Designing a minibinder for Planctomycetaceae 8-oxo-dGTP diphosphatase

The target was 8-oxo-dGTP diphosphatase from Planctomycetaceae.

Target sequence: MSNEMKLPKRIGIAIVEHDGKYLIGVRQATQTLAGKAEFPGGKCLPEESAADCAVRECQEETGLDVRVQKMIYEIEHRYSHDVVALQFWLCELIDTDKADSLAPFVWRSREELTELDFPDANGPVIQLLLETESA

Starting binder sequence: NEERNKMREATDKNIREKMIKLQKEHPKHKDEFQKVIDKLEELIKNGNEPLTKEEMDELLDLSDKAFEAAGLPDPWDDPQLMQMFTLLLVLSQQ

The predicted pose of the binder on its target:
């Protein structure tokens, strides 16, 4: 047990911003958390950073190419013989002429974020985004 | 609190339904999935109490064990489970 390497299960989530809007998905009525807003993301591949994962998952799910700017929130949780680590990465759109995303992802303004029903896990991230208004 | 309890209850029930479906698909591993289902039923009964770290840890551990026994990929590879477990993690941290 003491010699066993325990690598965390890593999750990368992309918070994509463009022209003051954020890329938001809404789950279909037949899925868990129907009607809840979410960001693109998923489990990291072996040796993939959470930042690279956020970019890859965003491209796979939304069709948009993005680059990371900074990590704005993370959670790490240990249980039994495992660790799960989630990172939320602020991203920007690489090709500003190609902002069309795949369903169900749409662009929403900061004001519209206050009207969306996010899962509690996204609450700290949403509050941080709302608080980063330039002075 | 009322919104958190409703979200937790919906999440617990959705995970339970997914585990029931997997249990039916993997009858040789029924007992392993039943342990996950039983834990979720306990959590649903206690939905007005805060989700503790110990309860979250047990749910995740039982889920990992059931998936491993059935030869399934890591539960966190399933986008629906990933999102639902993430929500429960936040709720368990108070």
């Amino acid at each position: 047990m003491s010699n066993e390497m325990k690598l965390p299960k890593r999750i990368g989530i992309a918070i994509v911003e463009h022209d003051g809007k954020y890329l938001i998905g809404v789950r279909q009525a037949t899925q868990t958390l129907a009607g809840k807003a979410e960001f693109p993301g998923g489990k990291c591949l072996p040796e993939e950073s959470a930042a690279d994962c956020a970019v890859r998952e965003c491209q796979e799910e939304t069709g948009l190419d993005v680059r990371v700017q900074k990590m704005i929130y993370e959670i790490e949780h240990r249980y039994s013989h495992d660790v799960v680590a989630l990172q939320f990465w602020l991203c920007e759109l690489i090709d500003t002429d190609k902002a069309d995303s795949l369903a169900p992802f749409v662009w929403r303004s900061r004001e519209e974020l206050t009207e969306l029903d996010f899962p509690d896990a996204n609450g700290p991230v949403i509050q941080l985004l709302l608080e980063t208004e330039s002075a | 609190n009322e919104e958190r309890n409703k979200m937790r209850e919906a999440t617990d029930k959705n995970i339970r339904e997914k585990m029931i479906k997997l249990q039916k698909e993997h009858p040789k591993h029924k007992d392993e999935f039943q342990k996950v289902i039983d834990k979720l039923e306990e959590l649903i009964k206690n939905g007005n109490e805060p989700l503790t770290k110990e309860e979250m840890d047990e749910l995740l551990d039982l889920s990992d064990k059931a998936f491993e026994a059935a030869g399934l990929p890591d539960p966190w590879d399933d986008p629906q489970l990933m999102q639902m477990f993430t929500l429960l993690l936040v709720l368990s941290q108070q």

All structures and binding outcomes described here were predicted by computer, and none was measured.

When Arg4Gly was put into the binder, predicted affinity for the target held. Arg4, in the first helix, had no stable contact with the target, and glycine made none either. The modelled pose shifted, but there was apparently little to lose here. The starting sequence remained the working design.

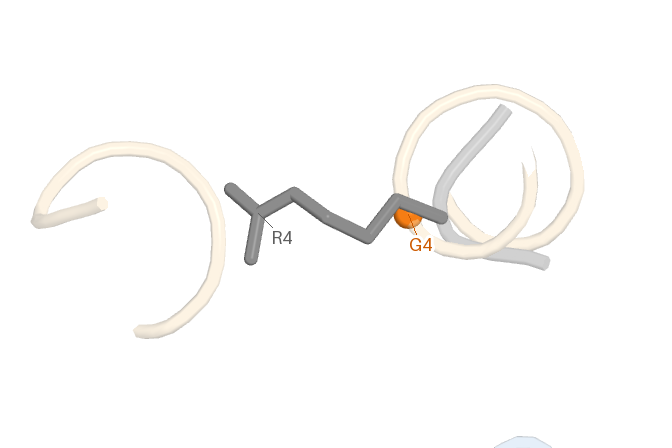
Arg4Gly, with the old side chain in gray and the new residue in orange; target residues, blue in the close-ups, are too distant to appear. In every panel, a dashed line is a polar contact in that particular model; the text follows the consensus of the predictions, so the two can differ.

Next to the working design, the Leu89Gln variant was predicted to bind far worse. Leu89, in the fourth helix, had rested against His77 in a strand of the target. With glutamine, the binder could not be placed reliably. A polar amide probably made a poor substitute for a hydrocarbon side chain against this surface, and leucine was kept.

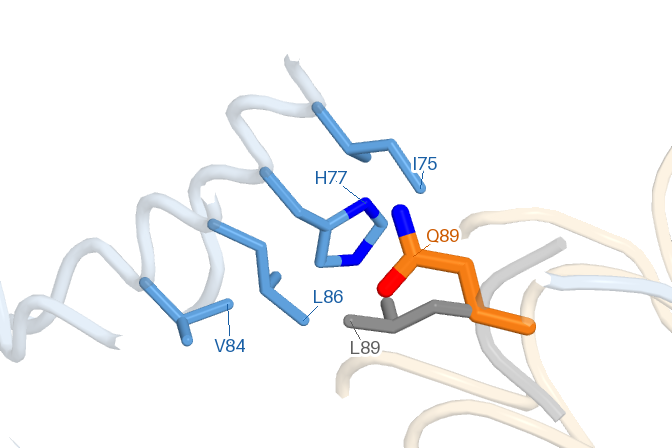
Leu89Gln with target Ile75, His77, Val84 and Leu86.

Lys53Gln destabilized the modelled complex. Lys53, in the third helix, had lain against target His77 and hydrogen-bonded to the backbone of Arg78. Glutamine exchanged both contacts for a hydrogen bond to His77. The longer lysine seemed better suited to lying along the ring while reaching the backbone beyond it, and it stayed.

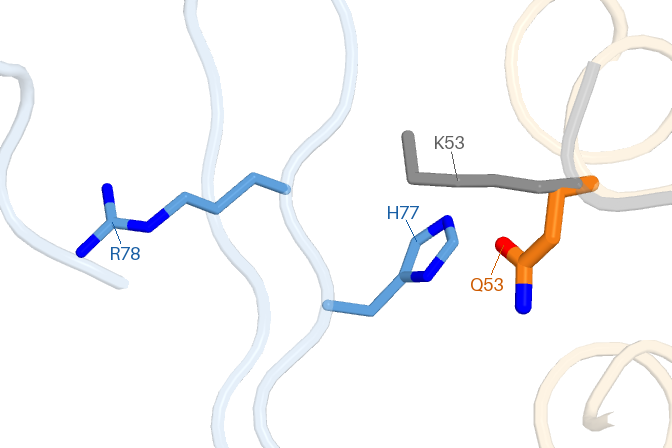
Lys53Gln with target His77 and Arg78.

Carrying Gln83Tyr, the binder was about unchanged in predicted binding. Gln83, in the fourth helix, had touched target Leu33. Tyrosine instead sat against Glu38 and Phe39 and hydrogen-bonded to the Phe39 backbone. Elsewhere, binder Arg4, Leu89 and Val90 picked up target Leu128, Ile75 and Tyr73, respectively. The ring was accommodated, but the added contacts brought no clear benefit, and the mutation was not adopted.

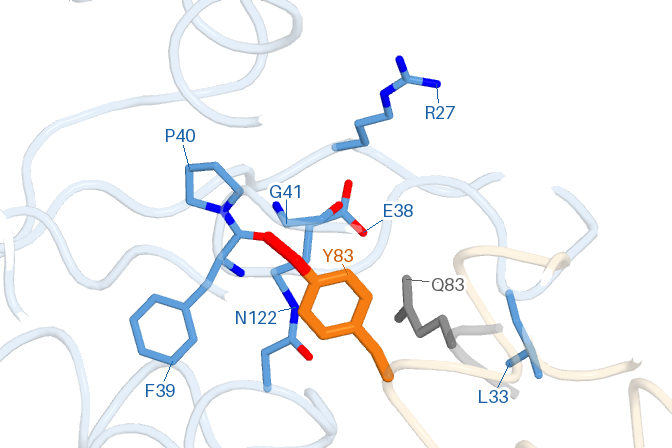
Gln83Tyr with nearby target residues, including Leu33, Glu38 and Phe39.

With Asp77Glu in the binder, computed affinity stayed about level. Asp77, in the loop before the fourth helix, had both packed against target Lys43 and formed a salt bridge with it. Glutamate lost the packing but retained the bridge, suggesting that the negative charge mattered more than the exact length. The working design kept aspartate.

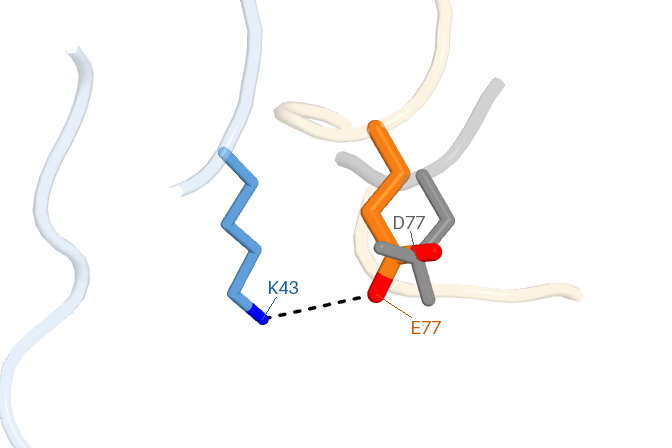
Asp77Glu with target Lys43.

Compared with the working design, Leu60Ile was predicted to bind worse. Leu60, in the third helix, had leaned on target Tyr79, and the isoleucine variant gave no dependable pose. Isoleucine is similarly hydrophobic but branches right next to the backbone, which may have suited the helix or the approach to the tyrosine less well. It was dropped.

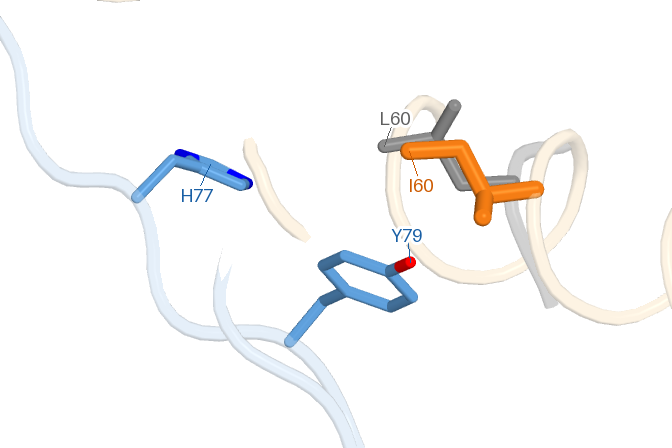
Leu60Ile with target His77 and Tyr79.

The predicted outcome of Leu89Asn was a strongly destabilized complex. The leucine's contact with target His77 gave way to a binder whose position was uncertain. Asparagine resembles leucine in outline but is polar, so this result and the glutamine one together pointed to a need for nonpolar packing. Leu89 stayed.

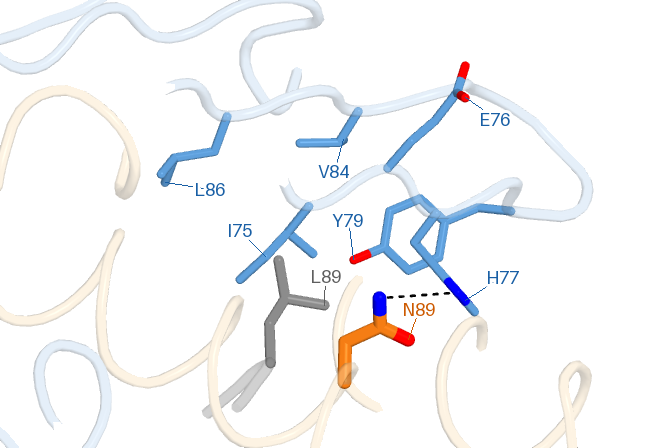
Leu89Asn with nearby target residues, including Ile75, His77 and Leu86.

Bearing Thr86Ile, the binder was predicted to bind about as well as the working design. Thr86, in the fourth helix, had contacted target Leu86, and isoleucine extended this to Ile13 and Phe88. Binder Arg4 and Val90 also met target Leu128. A greasier side chain suited these neighbors chemically, but the contacts did not explain why it gained nothing. Threonine was retained.

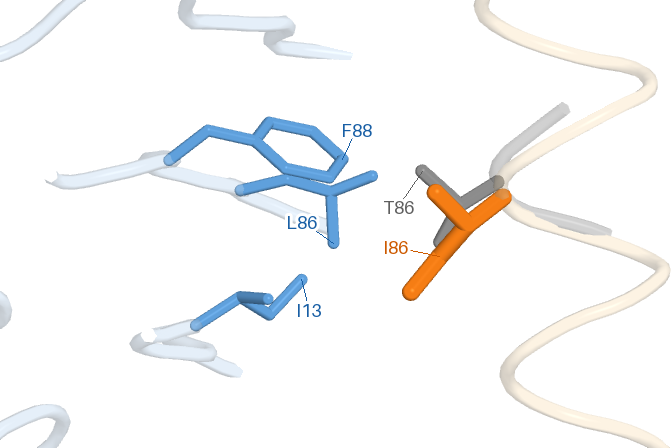
Thr86Ile with target Ile13, Leu86 and Phe88.

When Asp77Pro was introduced, predicted affinity fell sharply. Aspartate had paired with target Lys43, whereas the proline variant had no trustworthy placement. Proline removes the charge that glutamate had preserved and also restricts the loop backbone. Either effect could have been responsible, and the mutation was discarded.

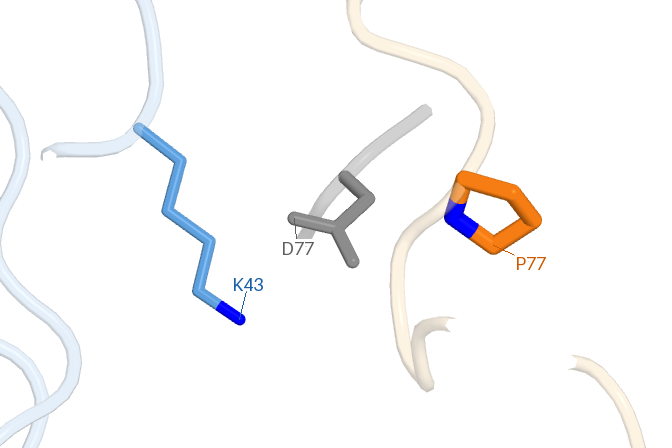
Asp77Pro with target Lys43.

Beside the working design, the Asp57Asn variant bound about equally well in the prediction. Like the aspartate, asparagine at this third-helix position hydrogen-bonded to target His77 and touched Tyr79, so the charge appeared dispensable. Binder Val90 gained contact with target Ile75, while binder Lys53 lost its bond to the target Arg78 backbone. The working design was left as it was.

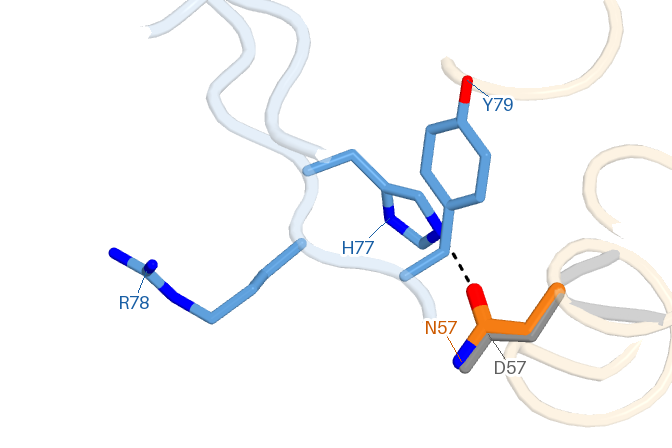
Asp57Asn with target His77, Arg78 and Tyr79.

Val90Ala left the modelled complex about as stable as before. Val90, in the fourth helix, had only grazed target Ile75, Asp120 and Ala121, and alanine just brushed Ile75. Binder Asn14 gained a contact with target Leu33. Trimming a side chain so loosely engaged in this pose probably cost little, but with no gain, valine stayed.

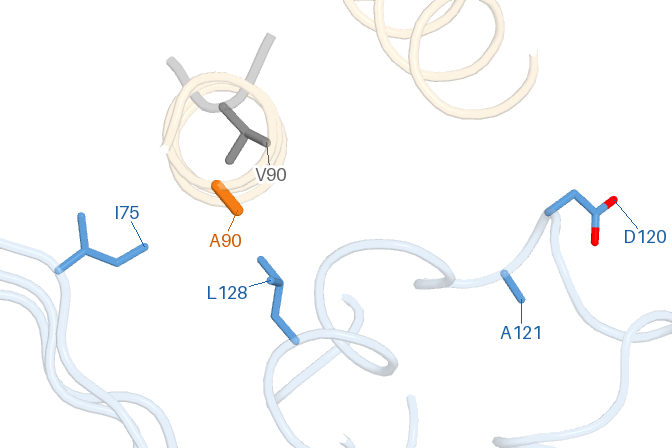
Val90Ala with target Ile75, Asp120, Ala121 and Leu128.

Carrying Asp74Ile, the binder was severely impaired in predicted binding. Asp74, in the same binder loop as Asp77, had lain against target Lys9 and formed salt bridges with Lys9 and Lys43. No reliable pose emerged with isoleucine. A hydrocarbon cannot pair with these positive charges, which likely explained the loss, and aspartate was kept.

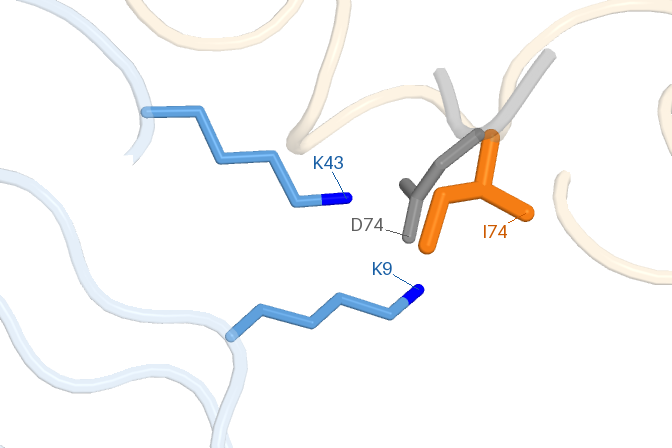
Asp74Ile with target Lys9 and Lys43.

When Lys6Arg was put into the binder, predicted affinity rose. Neither lysine nor arginine at this first-helix position made a consistent contact with the target. The gains lay in the fourth helix, where Thr86 now met target Phe39 and Leu87 met target Asn122. The effect was presumably indirect, and the contacts did not show how it arose. The Lys6Arg variant became the working design.

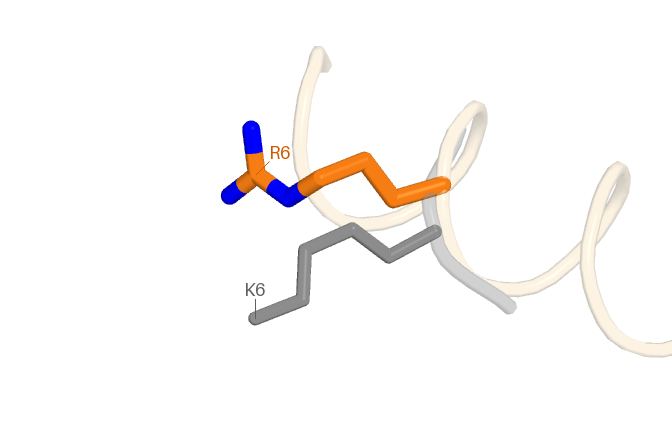
Lys6Arg, with no target residue near enough to be drawn.

Next to this new working design, the Leu89Ile variant was predicted to bind worse. Leucine had contacted target His77, while isoleucine reached Ile75 and Leu86 as well, so touching more of the target did not ensure a better result. Unlike the amides, isoleucine still gave a defined pose. The position seemed to need both hydrophobicity and the shape of leucine, which was retained.

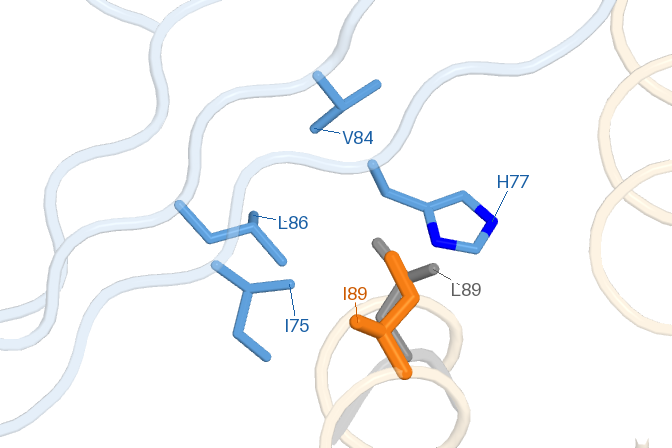
Leu89Ile with target Ile75, His77, Val84 and Leu86.

Leu91Trp made the computed complex less stable. Leu91, in the fourth helix, had lightly touched target Val125, and tryptophan only skimmed Ala121. Binder Asp64 gained a salt bridge to target Lys9, but binder Met7 lost its packing on Val125, Gln83 its packing on Phe39, and Trp76 its hydrogen bond to Tyr79. The bulky ring may have disturbed the wider fit without finding a pocket of its own. It was not kept.

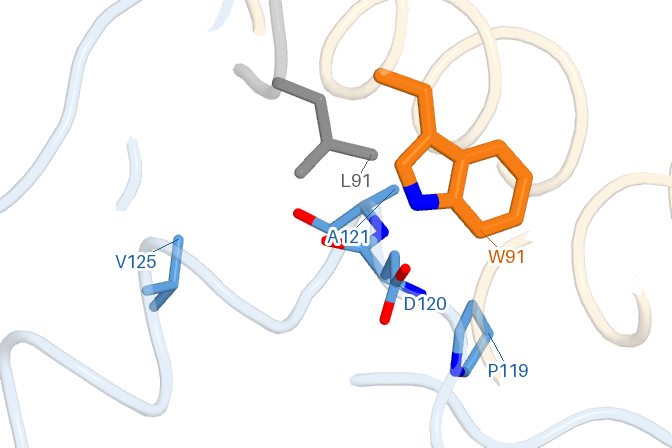
Leu91Trp with target Pro119, Asp120, Ala121 and Val125.

With Val90Glu, the binder was greatly weakened in predicted binding. In the current working design, Val90 was nestled among target Tyr73, Ile75, Phe88, Val125 and Leu129, and glutamate left the pose unresolved. Burying a charge among these largely nonpolar side chains was probably costly. Alanine, tolerated in the earlier and looser pose, had carried no such penalty. Valine stayed.

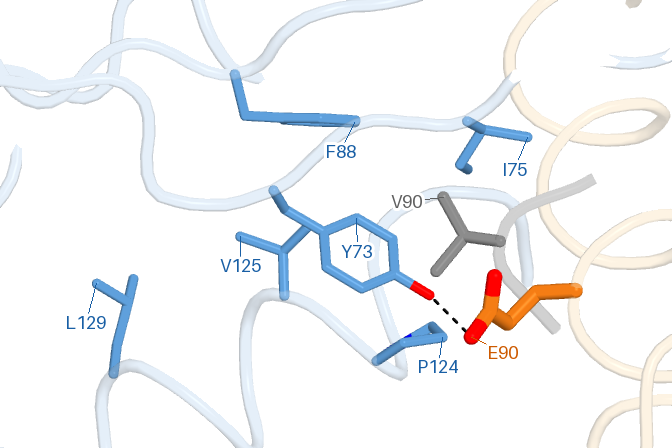
Val90Glu with nearby target residues, including Tyr73, Ile75, Phe88, Val125 and Leu129.

Putting Trp76Val into the binder lowered predicted affinity steeply. Trp76, in the loop with the aspartates, had covered target Lys9, Ile11 and Val84 and hydrogen-bonded to Tyr79. The valine variant could not be docked with confidence. Valine was likely too small to span that surface, and it has no side-chain hydrogen-bond donor. Tryptophan was retained.

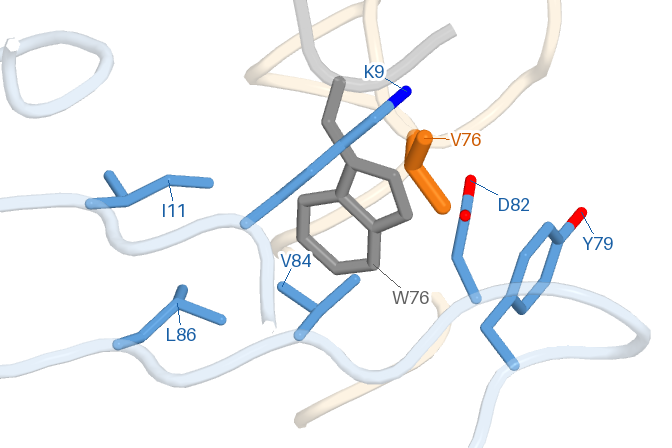
Trp76Val with nearby target residues, including Lys9, Ile11, Tyr79 and Val84.

Relative to the working design, the Leu60Arg variant was predicted to bind better. Arginine preserved the leucine's packing on target Tyr79 and added a salt bridge to Asp82, although it came near the positive Lys9. Its long, flexible chain could apparently follow the ring and deliver a charge beyond it, which isoleucine could not do.

Other contacts moved too. Binder Arg6 and Lys13 reached target Leu116 and Phe118, and binder Asn14 hydrogen-bonded to the target Pro119 backbone. Binder Asp57 lost its packing on Tyr79, and binder Asp64 lost its hydrogen bond to that residue but escaped the like charge of target Asp82. The new salt bridge may therefore have been only part of the gain. Leu60Arg joined Lys6Arg in the working design.

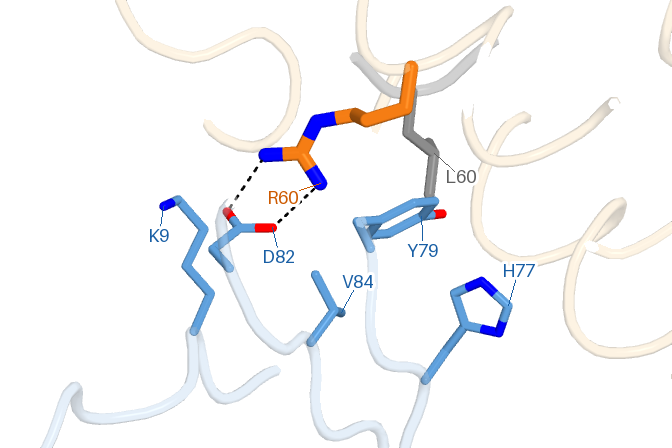
Leu60Arg with nearby target residues, including Lys9, Tyr79 and Asp82.

The outcome of Gln83His was a much less stable predicted complex. By now, Gln83 lay against target Glu38 and Phe39 and hydrogen-bonded to the Phe39 backbone. Histidine kept that bond and the Glu38 contact but lost the packing on Phe39. Binder Arg6, Met7 and Lys13 also let go of target Leu116, Val125 and Phe118, while binder Asp57 regained Tyr79 and Gln80 bonded to the target Thr32 backbone. Since tyrosine had been tolerated in the starting design while packing on Phe39, the lost packing and loosened first helix were likelier causes than the ring as such. Glutamine stayed.

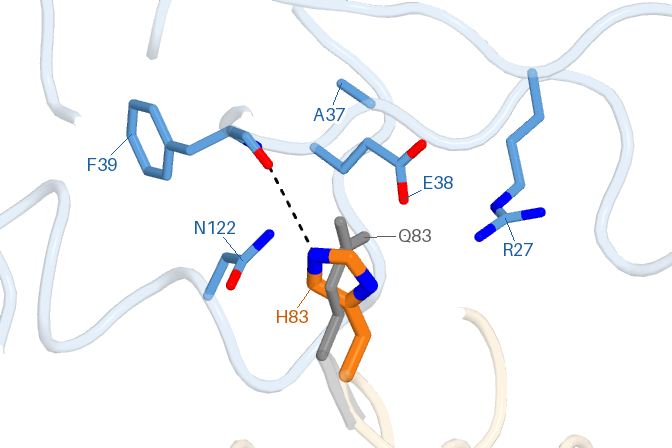
Gln83His with nearby target residues, including Glu38, Phe39 and Asn122.

The best design overall was Lys6Arg+Leu60Arg. It was predicted to bind far better than the starting design, and its interface was modelled with confidence.

Final binder sequence: NEERNRMREATDKNIREKMIKLQKEHPKHKDEFQKVIDKLEELIKNGNEPLTKEEMDELRDLSDKAFEAAGLPDPWDDPQLMQMFTLLLVLSQQ

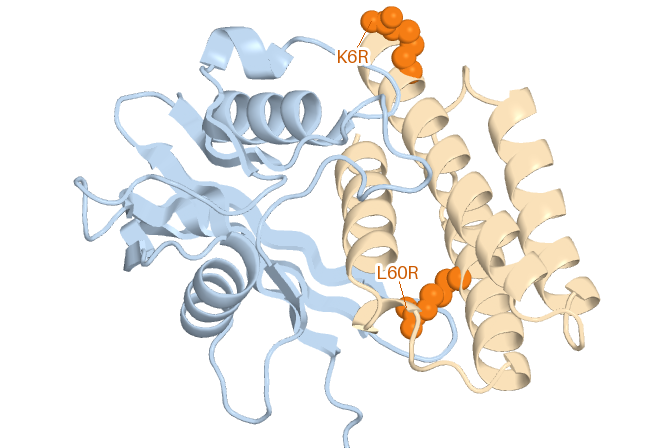
The whole final complex, with the target in pale blue, the binder in pale orange and the side chains changed from the start as orange spheres.

The predictions favored a binder that combined nonpolar packing with well-placed charges. In the fourth helix, they preferred leucine at 89 against target His77 and Leu86, and a small nonpolar residue at 90 facing Tyr73, Ile75, Phe88, Val125 and Leu129. Position 83 did best with a side chain that both packed on target Phe39 and bonded to its backbone. In the binder loop, they favored tryptophan at 76 over target Ile11 and Val84, with acids at 74 and 77 for target Lys9 and Lys43. In the third helix, they favored lysine at 53 to reach the target Arg78 backbone, and arginine at 60 to lie on Tyr79 and pair with Asp82. Arginine at 6 also helped, apparently indirectly at first.

The predictions disfavored polar amides or isoleucine at binder position 89, glutamate at 90, tryptophan at 91, histidine at 83, isoleucine at 60, glutamine at 53, a small residue at 76, and the replacement of either loop acid with a nonpolar residue. Extra contacts alone were a poor guide to predicted binding.